# Editing an antibody against a Cytophagales PIN domain nuclease

The target is a PIN domain nuclease from Cytophagales: MRFLLDTHTILWYFDEIGNLSEKTHEIIAKNEEECFVSIISLYEMAIKVNIKKLQLKNSIDEYKNGLIENGFTIIPIEIHHLKYYTHLPQNPTHKDPFDRLIISTAVVEGLKIISKDEKFNLYPDIVETVW

The starting antibody Fv, numbered sequentially along its heavy chain (HC) and light chain (LC): VH: QVQLVQSGAEVKKPGASVKVSCKASGYSLRLSRISWVRQAPGQGLEWMGVIYPSDYALYAQKLQGRVTMTTDTSTSTAYMELRSLRSDDTAVYYCARRYGYYLDVWGQGTTVTVSS VL: DIQMTQSPSSLSASVGDRVTITCRASEDSPGGSSWYQQKPGKAPKLLIYALDTLETGVPSRFSGSGSGTDFTLTISSLQPEDFATYYCQQPSYPLTFGQGTKLEIK

Predicted starting complex, target first:
């Protein structure tokens, strides 16, 4: 089983005890070598800190090091992720470029998304979500 | 430099509990996983479980129900408590940082002797 | 659970010898194996991770190899300080170790 964590799942994994369900934590803990994070999630955090929409408990460097230490593989943005993005169906109620790139990465890399965000359900034939 | 320093040796009677501490320095325990591994006299290494940054713990099946692993990030200390001790729990207990999939830094070990 | 079967259980060798220790996993271990050295009265020390990568400060006479279910630790020219017990470990949940190989210097 191969999984991609979204930005909120990463933050809940490290910082907010109780927001990550016991079931979801068990999935991550039992599949650590098959859990992935996109670099776009760290970029999203950086932007939101810069525009004062998010306060982080740790620096971006600390989150990067924590992800590696916890056994996650950080996926860079690749051209084939961007190429798929240009074909991702438009949705008038979901325009978040970070989420849409996460979806594109998950599809290209054959990953299930670990997320509580119901907006991933707008792509039911494209990506599988687990929570 | 990264170090894990454990509490001292313990002698316990059957049925008692033991709580071993593991103090981390040189890195943030807050984003880290700590595994516990024990070694009975003359025996190999036995993985006991792991404590995660969120205080979620995952235990070896044979110890489920008798062990509790916790952290206190304010003191940078991990704890392992083993209850209902038996003579075959006599071992050296190690904490180790799990980095990626490997145990890269180990504590010095805590000898727990369970005898009547 | 993936079980690691380590061989030999003990080994005597002379300084300068080439020594090989093997581990076999009960099923494919795509994360490979790691190897630990333990001296009497001391904690284990990581030697090799991710199959073949030496931990910082580990002498180049140590090497790891293997694939699938079969993993090997090699010491190319045995030194007196290499007297120890060696353990392999597979990374999948639940973590499991080989039973150990006690290396004795003649």

All structures and binding effects here are computed predictions rather than laboratory measurements.

## Round 1: HC D55R

HC D55R, compared with the starting design, is predicted to greatly enhance affinity. Neither side chain at this CDR-H2 position makes a steady target contact, so contacts do not explain the gain. The site is rich in glutamates, and replacing a negative charge with a positive one may improve long-range attraction. This variant becomes the reference, the design to beat.

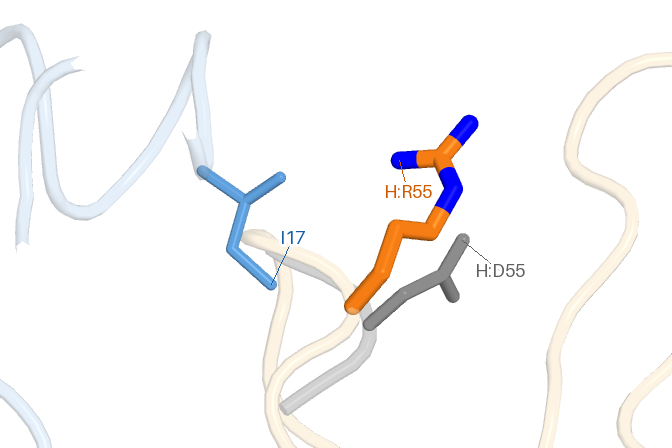
HC D55R with target I17, showing the old side chain in gray, the new one in orange and the target in blue. The close-ups each come from a single predicted structure, whose polar contacts are dashed; the discussion ignores those that don't recur across predictions.

## Round 2: HC G100Q

For predicted binding, HC G100Q is about neutral. Glycine and glutamine make the same backbone-to-backbone hydrogen bond from CDR-H3 to target E69, a bond that needs no side chain. Elsewhere, HC L58 loses contact with target A29. The reference stays.

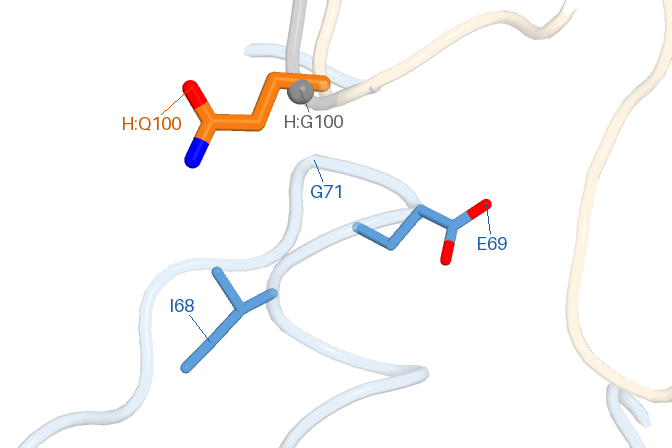
HC G100Q with target I68, E69 and G71.

## Round 3: HC R33L, HC Y52R, LC S92R

Together, HC R33L, HC Y52R and LC S92R have a strongly unfavorable predicted effect. In CDR-H1, leucine still touches target N70 but cannot replace arginine's salt bridge to target E32 or its hydrogen bonds to the backbone of target E69 and N70. HC R52 loses tyrosine's contacts with target H25 and E32. LC R92 trades hydrogen bonds to target E33 for salt bridges to target E33 and E34, apparently too little compensation. The reference stays.

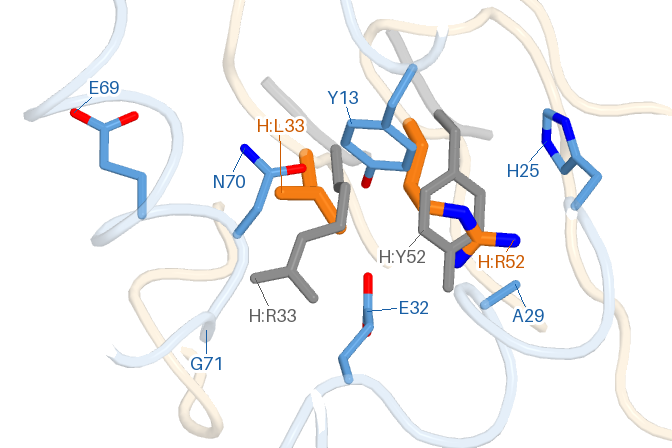
HC Y52R and R33L with target Y13, H25, A29, E32, E69 and N70.

## Round 4: HC R30S, L58T, Y101R

The HC R30S, L58T and Y101R variant shows essentially unchanged predicted binding. HC position 30 only grazes the target before and after, while HC T58 gives up most of leucine's contact with target A29 and K30. HC R101 exchanges tyrosine's contacts with target G71 for a salt bridge to target E33. Gains and losses may cancel, and the reference stays.

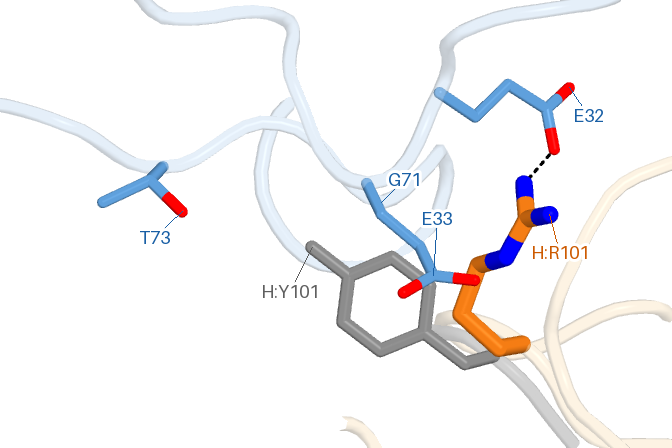
HC Y101R with target E32, E33 and G71.

## Round 5: HC R30L, P53K, L58I

With HC R30L, P53K and L58I, binding drops sharply, per the model. The variant cannot be placed reliably on the target, so its contacts are unknown. In the reference, HC P53 rests against target F14, and a flexible, charged lysine may suit that aromatic surface poorly, though any of the edits could contribute. None is kept.

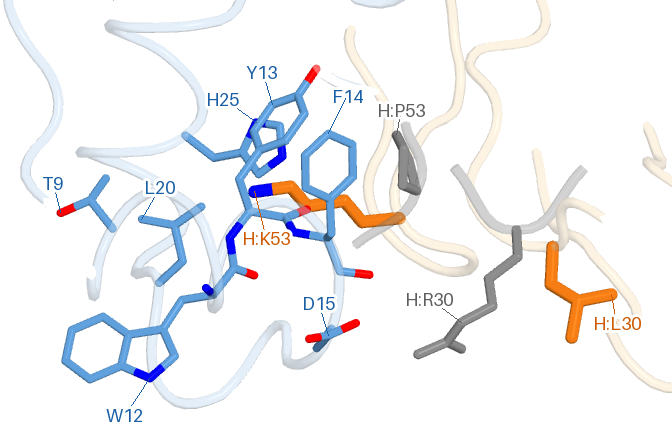
HC P53K and R30L, laid onto the reference pose, with target Y13, F14 and D15.

## Round 6: HC L31I

In silico, the HC L31I variant's affinity declines relative to the reference. Leucine lies against target F14, N58, E62 and G66. Isoleucine keeps the backbone hydrogen bond to target N70 but no longer reaches target N58 or E62. It branches closer to the backbone, which suggests that shape matters here even between similarly hydrophobic residues. Leucine stays.

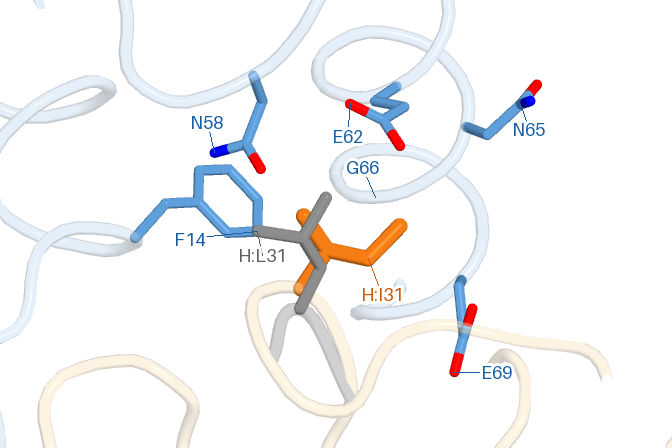
HC L31I with target F14, N58, E62 and G66.

## Round 7: LC Y93G

LC Y93G is predicted to reduce affinity. This CDR-L3 tyrosine lies against target K30, and glycine makes no lasting contact in its place. HC L58 also loses target A29 and K30, and LC S92 loses a hydrogen bond to target E33, so the ring may support its neighbors too. Tyrosine stays.

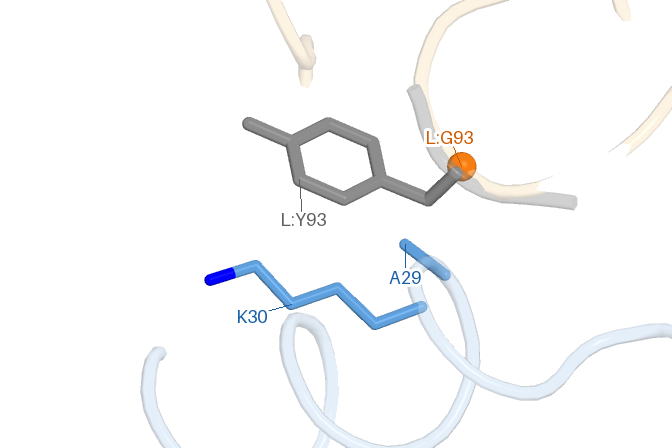
LC Y93G with target A29 and K30.

## Round 8: HC S28L, G100Q, Y101R

For predicted binding, combining HC S28L, G100Q and Y101R is beneficial. In CDR-H1, leucine reaches target E62, where serine has no steady contact. HC Q100 keeps the backbone bond to target E69, and HC R101 again forms a salt bridge with target E33. Nearby, HC R30 and L31 both engage target Y63.

HC S28L is the only edit not already seen in a neutral round, making it a plausible contributor, but it is not tested alone. All three enter the reference.

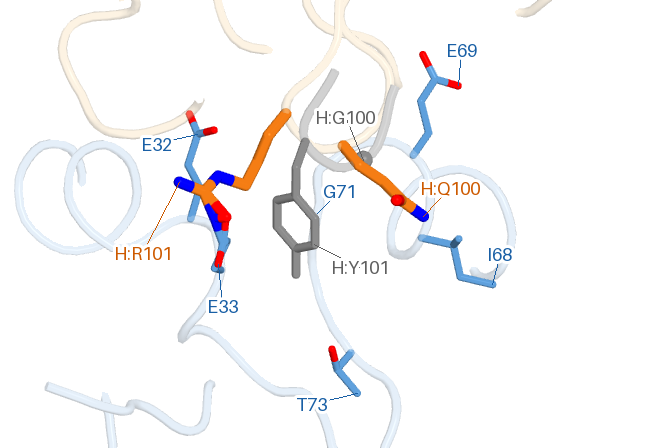
HC Y101R and G100Q with target E32, E33, I68, E69 and G71.

## Round 9: HC Y52R, LC S29I, LC Y93G

The combination of HC Y52R, LC S29I and LC Y93G has an unfavorable predicted effect. HC R52 still lies against target Y13 and A29 but loses tyrosine's hydrogen bond to target E32. LC position 29 stays clear of the target. LC Y93G again removes the contact with target K30 and, given round 7, could account for the decline. The reference stays.

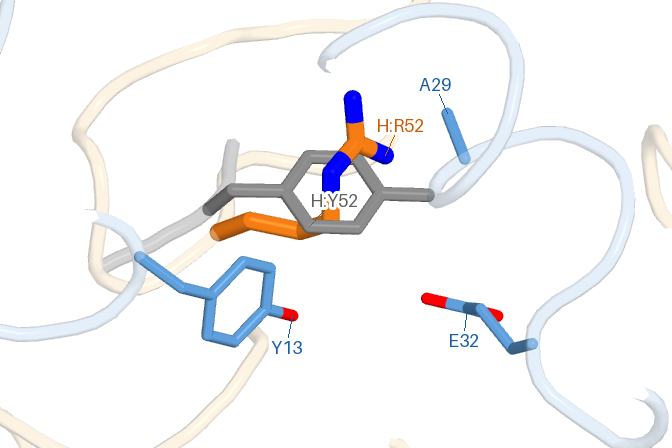
HC Y52R with target Y13, A29 and E32.

## Round 10: HC P53D

The HC P53D variant shows much poorer predicted binding. Proline sits against target Y13 and F14, whereas aspartate leaves both and touches target I17. HC R30 also loses its hydrogen bond to the backbone of target F14. A charge probably suits this aromatic patch badly, and CDR-H2 may need proline's rigidity. Proline stays.

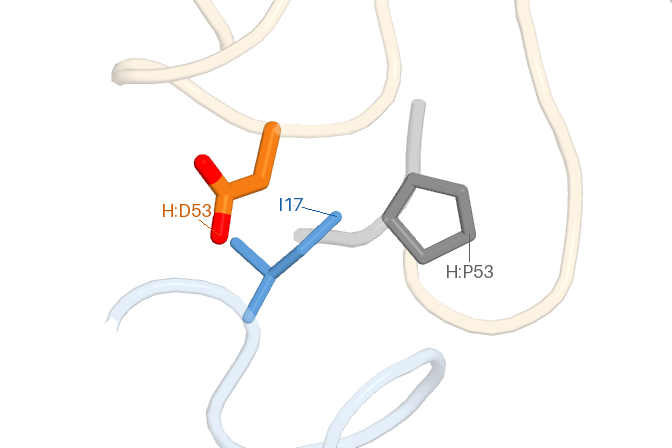
HC P53D with target I17, with the old binder laid onto the new pose.

## Round 11: HC R30D, HC R33N, LC G31K

With HC R30D, HC R33N and LC G31K, binding drops, per the model. HC D30 turns a like-charge encounter with target K57 into a salt bridge but forfeits hydrogen bonds to target F14, N58 and Y63. The shorter HC N33 keeps only a hydrogen bond to target N70, losing the salt bridge to target E32. LC K31, previously a glycine without steady contacts, pairs with target E34. The new charge pairs seem not to repay the lost arginine networks, and the reference stays.

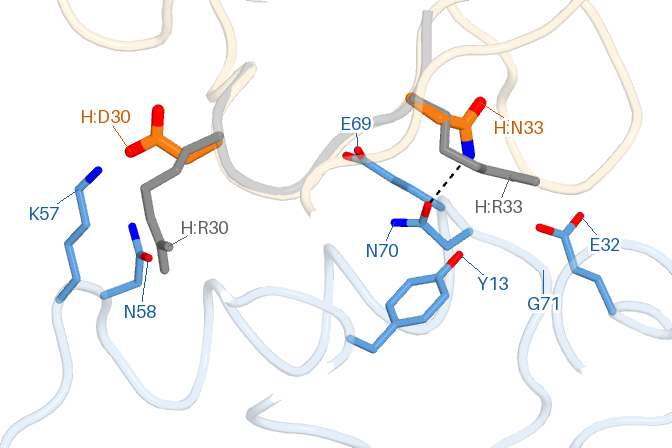
HC R30D and R33N with target E32, K57, N58, E69 and N70.

## Round 12: HC I34T, Y52R, L58T

In silico, the HC I34T, Y52R and L58T variant's affinity improves over the reference. HC R52 keeps contact with target Y13 and A29 and now replaces tyrosine's hydrogen bond to target E32 with a salt bridge. HC position 34 makes no steady contact, and HC position 58 only brushes target A29, before and after.

That salt bridge is absent in rounds 3 and 9, so the value of HC Y52R may depend on the edits accompanying it. All three edits enter the reference.

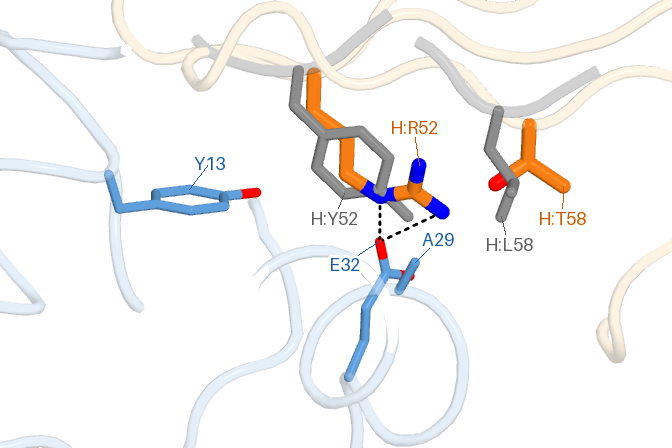
HC Y52R and L58T with target Y13, A29 and E32.

## Round 13: HC L31H, R33N, R55Y

HC L31H, R33N and R55Y together are predicted to greatly reduce affinity. Histidine retains leucine's contacts with target F14 and Y63 and adds hydrogen bonds to target N58 and E62, but brings a polar ring onto an aromatic surface. HC N33 again loses the salt bridge to target E32. HC Y55 touches target I17, as arginine does in the current reference, but lacks its charge. Removing these positive charges near an acidic surface may contribute. The reference stays.

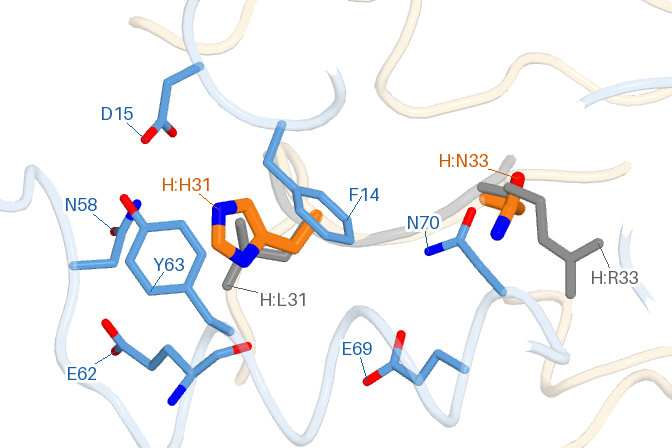
HC L31H and R33N with target F14, N58, E62, Y63, E69 and N70.

## Round 14: HC L31T, P53I, R97K

For predicted binding, combining HC L31T, P53I and R97K is strongly detrimental. Threonine, branched near the backbone like isoleucine, keeps target F14 but loses target E62 and Y63. HC I53 retains proline's contacts with target Y13, F14 and N70, and HC K97 retains arginine's salt bridge to target E69. Thinner packing at HC position 31 is a plausible cause, as is losing proline's rigidity. The reference stays.

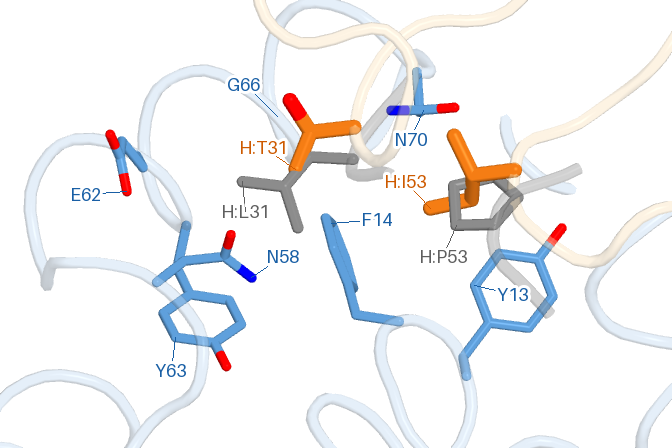
HC L31T and P53I with target Y13, F14, E62, Y63 and N70.

## The final design and what the target wants

The best design comes from round 12 and is predicted to bind far better than the start. It carries HC S28L, I34T, Y52R, D55R, L58T, G100Q and Y101R, with the LC unchanged.

Final sequence: VH: QVQLVQSGAEVKKPGASVKVSCKASGYLLRLSRTSWVRQAPGQGLEWMGVIRPSRYATYAQKLQGRVTMTTDTSTSTAYMELRSLRSDDTAVYYCARRYQRYLDVWGQGTTVTVSS VL: DIQMTQSPSSLSASVGDRVTITCRASEDSPGGSSWYQQKPGKAPKLLIYALDTLETGVPSRFSGSGSGTDFTLTISSLQPEDFATYYCQQPSYPLTFGQGTKLEIK

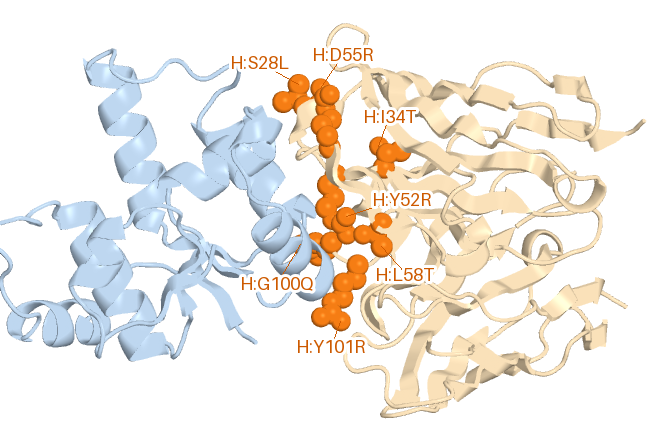
The final complex, with the target in pale blue, the binder in pale orange and side chains that differ from the start as orange spheres.

The predictions favor positive charge facing this acidic site. HC R33 and R52 pair with target E32, HC R98 with target E33, and HC R97 with target E69. Arginine is also strongly preferred to aspartate at HC position 55.

Against the helical surface of target Y13, F14, E62 and Y63, they favor well-fitted nonpolar side chains: HC L31 and P53, probably helped by HC L28. They also favor tyrosine over glycine at LC position 93, which ends up against target E32. HC position 100 bonds to target E69 through its backbone and accepts glycine or glutamine.

The predictions argue against charge at HC position 53, early-branching side chains at HC position 31, and giving up HC R33, although that last change is tested only in combinations. New salt bridges elsewhere do not reliably make up for losing these contacts.